# Reshaping a minibinder against PYRAB11210, step by step

The surface this binder covers on UPF0127 protein PYRAB11210, from Pyrococcus abyssi, is a helical stretch and several loops, with aromatic and aliphatic side chains interspersed with polar and basic ones.

Target sequence: MGVIINESKSVKWEGKVEIADNFIKRAFGFMLRNPGHALIFILPFETRFNATIHGFFMLKSIDVIFLDSEKTVVDVTTLRPWRIYVPKKAAKYVIEGPVGLRKVLKVEVGDKVEWIT

Starting minibinder, 93 residues: DEDETFERELRTKRRSLRIEARQVGDRVIIDATVTIKDPDGKEKVGNWREVIDKNGVRSQLTGDISMEDLKEHFRDPKELQREAEREERERRQ

Predicted structure:
């Protein structure tokens, strides 16, 4: 169990939080998985292309929050199956979760986000 | 763990999907082997390959399967999973 916290707005989302800390976990994401928890990617390089996400073989849409190296939100989107999304700015962290995550956390570009696993 | 390999497979009477992922240096390669069997019994086989590295994601579709085939037959992977589970239960009876 874990928690994701929008520090700028003092709201949180509670649930399972999984860290994707290797290439294969990052590549698989929610492919062929039901997105019932949060998955946080730690990217090796802070670029737009390294933070590009894809929905190939995904079961459901997901909410996606992109963070820079200071854990400030730089982009937010909802990714549908079979789509590719390139974030508007470079990101170091990417949070993926069930649709509704961005609403619970009330995330906006510029907010600060932390997590506890 | 730079040489980790992961795989997943879903199979029904009419279609199958096998996904493998492996890391080669700084690169992740995902191979999805896809089969679709028509009502006439004719089988189409294809491979969807993604290469993920510092330059981004590149994909290529090869074999007898088109992007339209993928979208039509794998549009809802959850339904594919349910179908595979139903067929497995029937075989056990």
């Amino acid at each position: 169990m874990g928690v994701i916290i929008n520090e700028s707005k003092s709201v949180k989302w509670e649930g399972k939080v999984e860290i994707a800390d290797n290439f294969i976990k990052r590549a698989f994401g929610f492919m062929l998985r039901n997105p019932g928890h949060a998955l946080i990617f730690i990217l090796p390089f802070e670029t737009r292309f390294n933070a590009t996400i894809h929905g190939f073989f995904m079961l459901k849409s997901i909410d996606v929050i992109f963070l820079d190296s200071e854990k400030t939100v730089v982009d937010v989107t909802t990714l549908r199956p079979w789509r590719i999304y390139v974030p508007k700015k470079a990101a170091k962290y990417v949070i993926e979760g069930p649709v509704g995550l961005r609403k619970v956390l009330k995330v906006e570009v510029g907010d600060k986000v932390e997590w506890i696993t | 763990d730079e040489d980790e390999t992961f795989e997943r497979e879903l199979r029904t009477k009419r279609r199958s999907l096998r996904i493998e992922a492996r890391q080669v240096g700084d690169r992740v390669i995902i191979d999805a082997t896809v089969t679709i069997k028509d009502p006439d019994g004719k089988e189409k086989v294809g491979n969807w390959r993604e290469v993920i590295d510092k330059n981004g994601v590149r994909s290529q579709l090869t074999g007898d399967i088109s992007m339209e085939d993928l979208k039509e037959h794998f549009r809802d992977p959850k339904e594919l999973q349910r179908e595979a589970e139903r067929e497995e239960r029937e075989r056990r009876q």

All structures and binding effects here are computed, not measured. Mutations are always in the binder, and each step is compared with the current lead, the best design up to that point.

## Step 1: F6→E/I19→L/F74→W

Computationally, the binder carrying F6→E/I19→L/F74→W binds more favorably than the start and becomes the current lead. The start has no reliable placement on the target, but the variant does. E6 in strand 1 lies against target I24 and F28, L19 in strand 2 nestles among target F28, M31, L32 and F57, and W74 in helix 1 meets target L32 and W82. Covering these hydrophobic side chains plausibly helps, though no single mutation can take the credit.

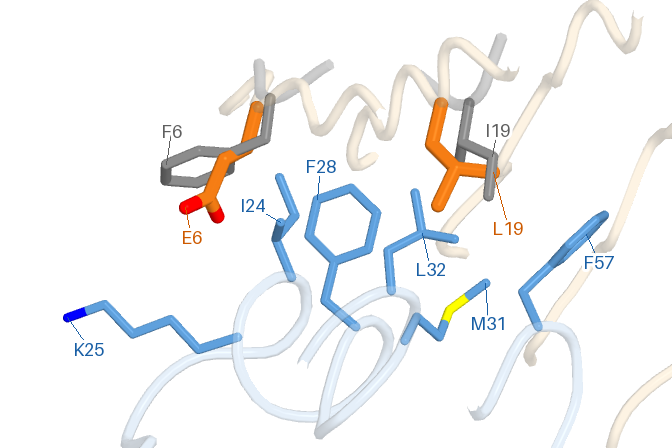
I19→L and F6→E near target I24, F28, M31, L32 and F57, with old side chains gray, new ones orange and target residues blue. Only one of the repeated predictions is pictured each time, with dashes for its possible hydrogen bonds; the text follows the consensus of the predictions, so the two can differ.

## Step 2: R8→G/L19→V/V28→R

R8→G/L19→V/V28→R versus the current lead in predicted binding: advantage to the lead. The variant cannot be placed reliably. In the lead, R8 hydrogen-bonds to the backbone of target G29 and M31, L19 sits in its hydrophobic cluster, and V28 in strand 3 touches target F23 and A27. Shortening side chains and putting a charge on a nonpolar patch could both hurt.

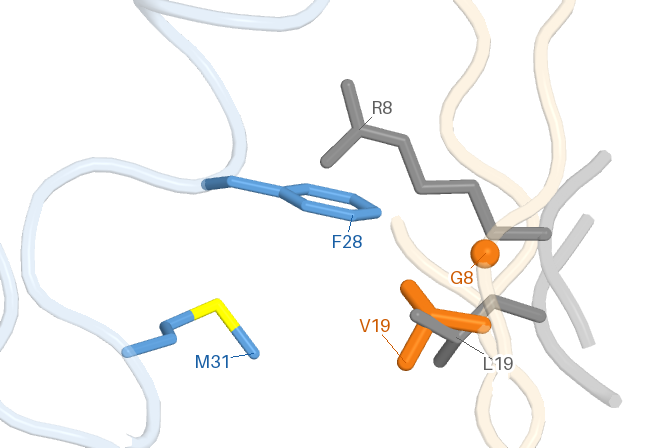
R8→G and L19→V near target F28 and M31, with the old binder overlaid on the new pose.

## Step 3: E50→L/S66→T

If you make E50→L/S66→T, predicted binding goes up, and both mutations carry forward. In strand 4, L50 gives up the glutamate's hydrogen bond to target H54 but still rests against H54 and F56. Leucine may suit these rings because it costs less to bury than a carboxylate. Binder loop position 66 makes no lasting target contact either way, although its contribution is not isolated.

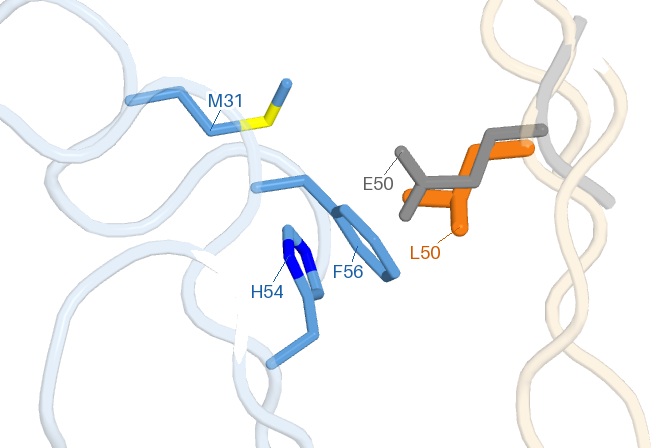
E50→L beside target M31, H54 and F56.

## Step 4: L70→V/R86→Q

For this binder, L70→V/R86→Q is predicted to hinder binding and is dropped. L70 in helix 1 spans target F57 and W82, whereas the shorter valine reaches only W82. Position 86 in helix 2 stays out of the interface, so lost reach at 70 is the likelier cause, perhaps along with valine's weaker preference for helices.

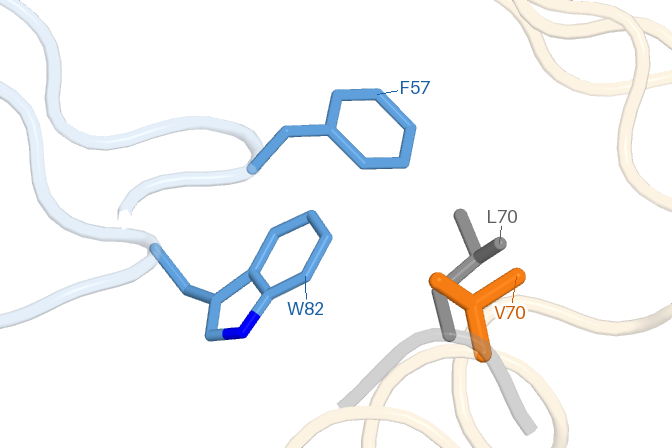
L70→V beside target F57 and W82.

## Step 5: K42→R/W74→I

K42→R/W74→I is predicted to be on par with the current lead, which stays. Position 42 in strand 4 does not engage the target. I74 keeps the tryptophan's contact with target F57 but loses W82. Meanwhile binder E4 gains a hydrogen bond to target N22 and touches I24, which may offset the loss.

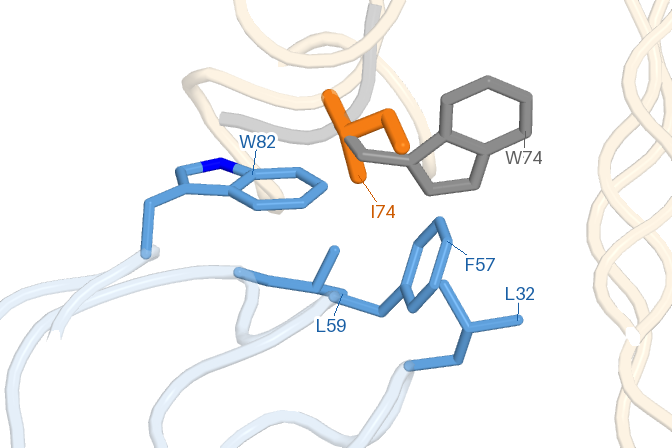
W74→I among target L32, F57, L59 and W82.

## Step 6: R8→L/G25→S

The R8→L/G25→S variant's modelled affinity stays level with the current lead, so it is not adopted. L8 trades the arginine's backbone hydrogen bonds for contact with target L32, and removes a positive charge near target R33. These effects may cancel. In a binder loop, S25 loses the glycine's glancing contact with target F23.

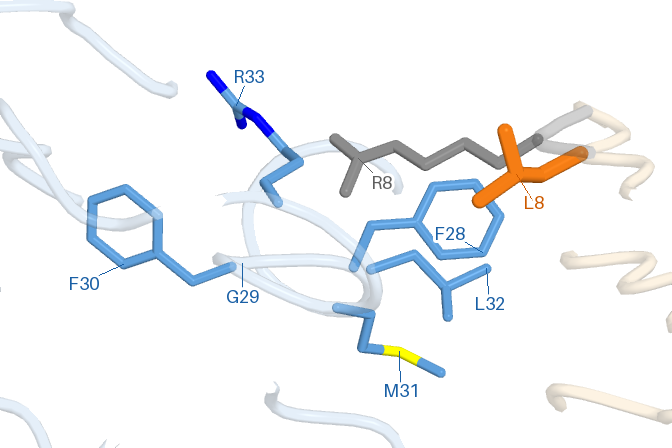
R8→L beside the target stretch from F28 to R33.

## Step 7: M67→W/K71→L

Computationally, the binder carrying M67→W/K71→L binds more favorably than the current lead and replaces it. Both positions lie in helix 1, against target W82. L71 keeps that contact without lysine's charge, while W67 only grazes target F56 and W82. In helix 2, binder K78 and Q81 newly reach target K60 and L59, so the benefit may lie partly in how the helices settle.

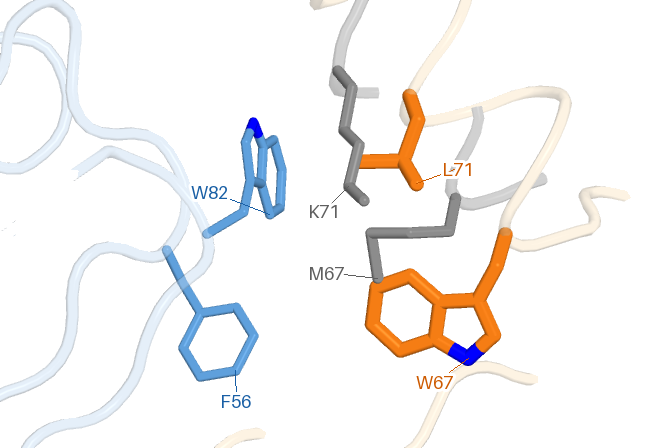
M67→W and K71→L beside target F56 and W82.

## Step 8: D26→V/W48→M

D26→V/W48→M versus the current lead in predicted binding: advantage to the variant, which takes over. Loop residue V26 rests on target F23, which the aspartate only brushed. In strand 4, M48 keeps target F56 and F57 but releases M31, and binder W67 now settles against target F56. A nonpolar partner for F23 and a more flexible side chain at 48 may both contribute.

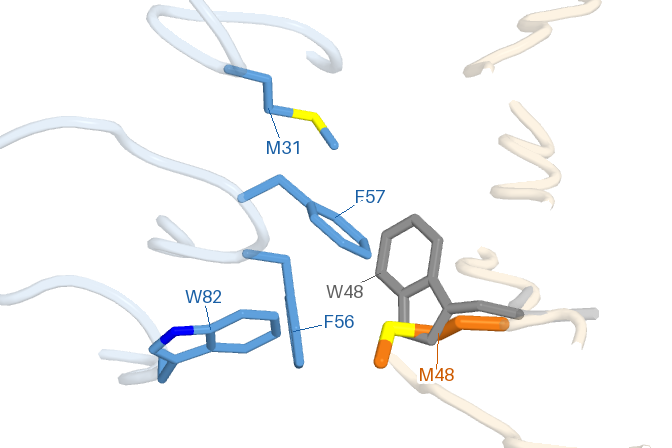
W48→M among target M31, F56, F57 and W82.

## Step 9: R8→T/G25→V

If you make R8→T/G25→V, predicted binding falls steeply, and the lead stands. No dependable complex emerges. Both positions changed harmlessly in step 6, so these particular replacements seem to matter. Threonine may supply neither arginine's reach to the target backbone nor leucine's nonpolar surface, and valine may strain the binder loop near target F23.

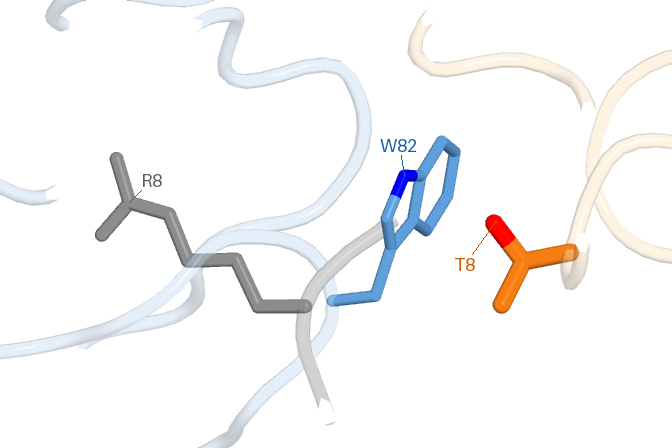
R8→T with target W82, the old binder overlaid on the new pose.

## Step 10: M48→W/W74→I

For this binder, M48→W/W74→I is predicted to hinder binding severely and is discarded. In the lead, M48 and W74 both touch target F57, but the variant has no trustworthy bound arrangement. Binder W48 and I74 coexisted without penalty in step 5, so the effect appears to depend on the mutations adopted since. The contacts do not explain how.

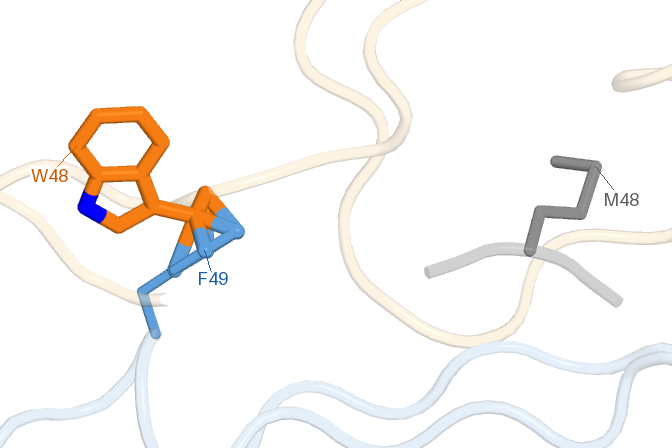
M48→W with target F49, the old binder overlaid on the new pose.

## Step 11: L19→I/I52→V

L19→I/I52→V is expected to bind on par with the current lead, which is retained. I19 touches the same target cluster as leucine, and V52 in strand 4 still meets target A27, as suits such conservative swaps. Binder R8 loses its hydrogen bonds to the target backbone, while binder D3 gains one to target N22.

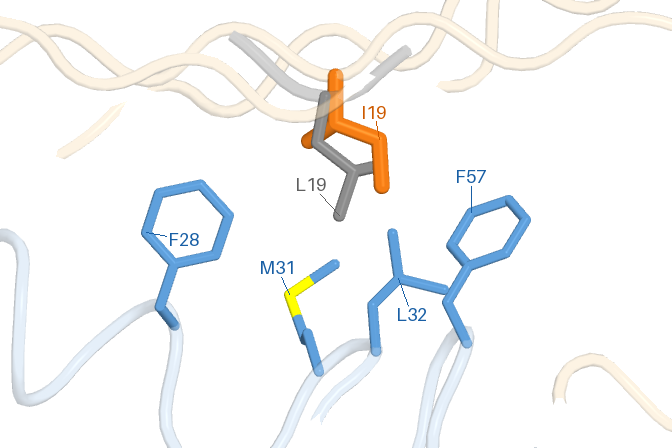
L19→I among target F28, M31, L32 and F57.

## Step 12: L19→I/V26→R

The L19→I/V26→R variant's predicted affinity sinks far below the current lead, and it is rejected. I19 loses target L32, and R26 leaves target F23 for F45. Since L19→I was tolerated in step 11, suspicion falls on the long, charged arginine replacing a compact nonpolar partner for F23.

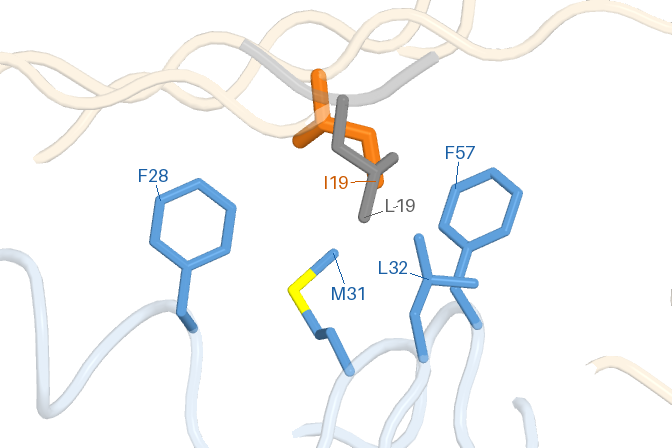
L19→I beside target F28, M31, L32 and F57.

## Step 13: L19→I/K54→E

Computationally, the binder carrying L19→I/K54→E probably binds less favorably than the current lead, which stays. I19 keeps the leucine's partners, and loop residue E54 keeps both the contact with target F45 and the backbone-to-backbone hydrogen bond with target N50. These local contacts do not explain a decline, though binder I30 and S59 slip away from target F28 and F56.

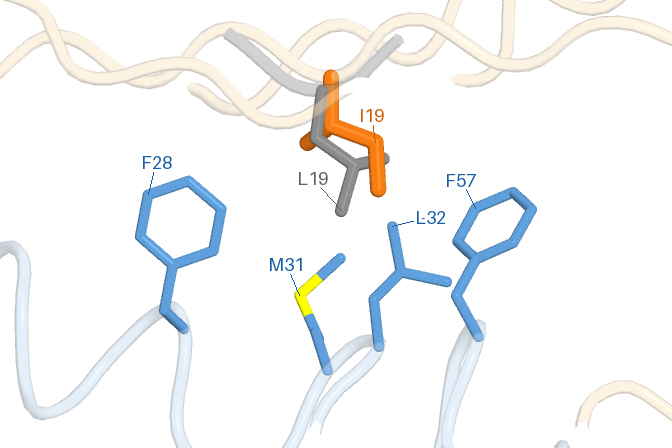
L19→I with target F28, M31, L32 and F57.

## Step 14: L50→F/W74→I

L50→F/W74→I versus the current lead in predicted binding: a large advantage to the lead. The variant finds no convincing position on the target. Phenylalanine may crowd target F56, where L50 fits, while isoleucine may fail to bridge target L32, F57 and W82 as W74 does. Given the tie in step 5, W74→I cannot simply take the blame.

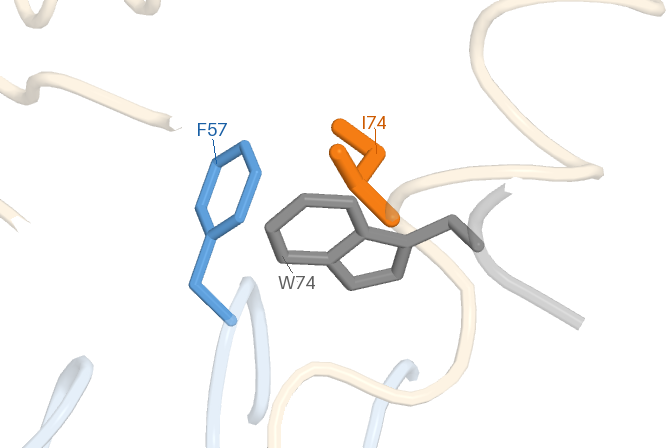
W74→I with target F57, the old binder overlaid on the new pose.

## Step 15: K54→R/W74→L

If you make K54→R/W74→L, predicted binding goes down, so neither is kept. R54 preserves the charge but only skims target F49 and N50, without the lysine's F45 contact or backbone hydrogen bond. L74 holds target F57 and W82 but loses L32. Either loosening could account for the decline.

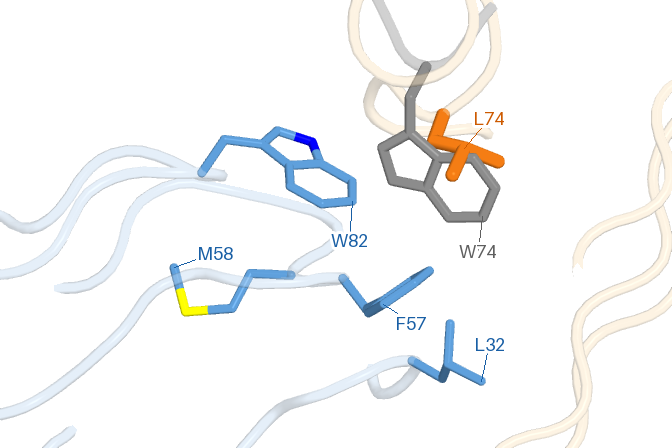
W74→L among target L32, F57, M58 and W82.

## Step 16: R8→A/L50→W

For this binder, R8→A/L50→W is predicted to hinder binding greatly, and the lead is unchanged. The bound arrangement becomes uncertain. Alanine is probably too short to replace the arginine's contacts along target F28 to R33, and tryptophan may be too bulky beside target F56, echoing step 14.

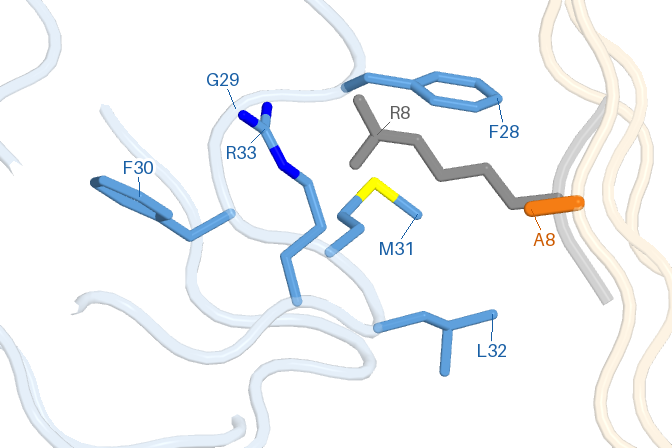
R8→A beside the target stretch from F28 to R33.

## Step 17: W67→L/K78→W

W67→L/K78→W is predicted to give a poorer binder than the current lead and is set aside. W78 adds target N34 and L59 to the lysine's contact with K60, but L67 lets go of target F56 and W82. Extra contact from helix 2 apparently fails to repay the lost aromatic packing and losses elsewhere, such as binder V26 leaving target F23.

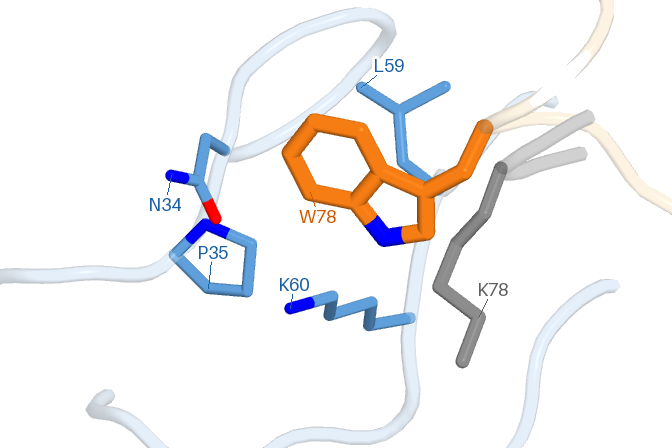
K78→W beside target N34, P35, L59 and K60.

## Step 18: V57→S/W67→A

The V57→S/W67→A variant's computed affinity sinks far below the current lead, and it is not kept. In the lead, V57 in strand 5 lies against target T52, H54 and I84, and W67 covers target F56 and W82. Both mutations strip away nonpolar surface, which may be why no credible complex remains.

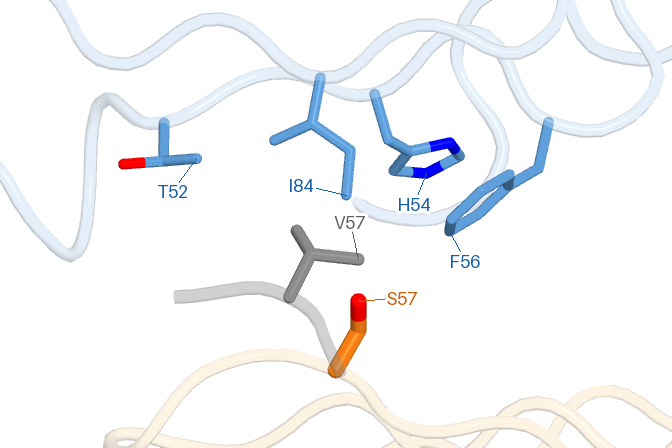
V57→S among target T52, H54, F56 and I84.

## What this target wants from a binder

The best design overall is the lead from step 8: DEDETEERELRTKRRSLRLEARQVGVRVIIDATVTIKDPDGKEKVGNMRLVIDKNGVRSQLTGDITWEDLLEHWRDPKELQREAEREERERRQ

It carries F6→E/I19→L/D26→V/W48→M/E50→L/S66→T/M67→W/K71→L/F74→W and is predicted to bind far better than the start, with moderate confidence in its interface.

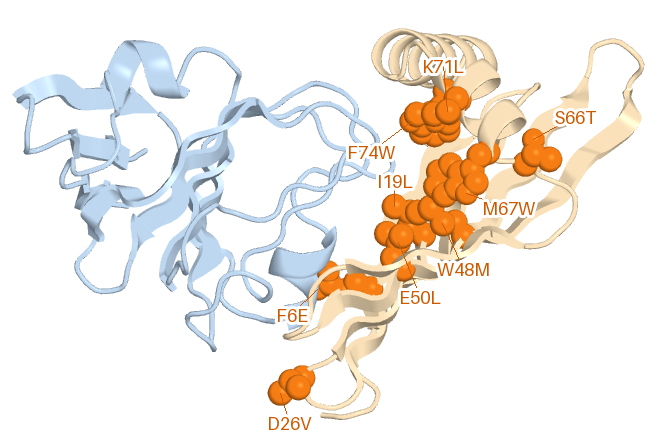
The final complex, with the target pale blue, the binder pale orange and side chains that differ from the start as orange spheres.

The predictions favor broad nonpolar coverage. On the binder's strands and loops, that means leucine or isoleucine at 19 for target F28, M31, L32 and F57, and valines at 26 and 28 for target F23. It also means methionine at 48 and leucine at 50 for target F56, and valine at 57 for target T52, H54 and I84. From helix 1, they favor tryptophans at 67 and 74 and leucines at 70 and 71 around target W82. Binder position 8 accepts arginine or leucine, and lysine is preferred at 54, beside target F45 and N50.

The predictions disfavor designs with short side chains at binder positions 8 or 70, arginine at 26 or 28, aromatics at 50, serine at 57, or leucine or alanine at 67. Designs with a smaller residue at 74 usually fare worse too. Because every mutation came with others, these preferences are inferences from combinations and may shift in another background.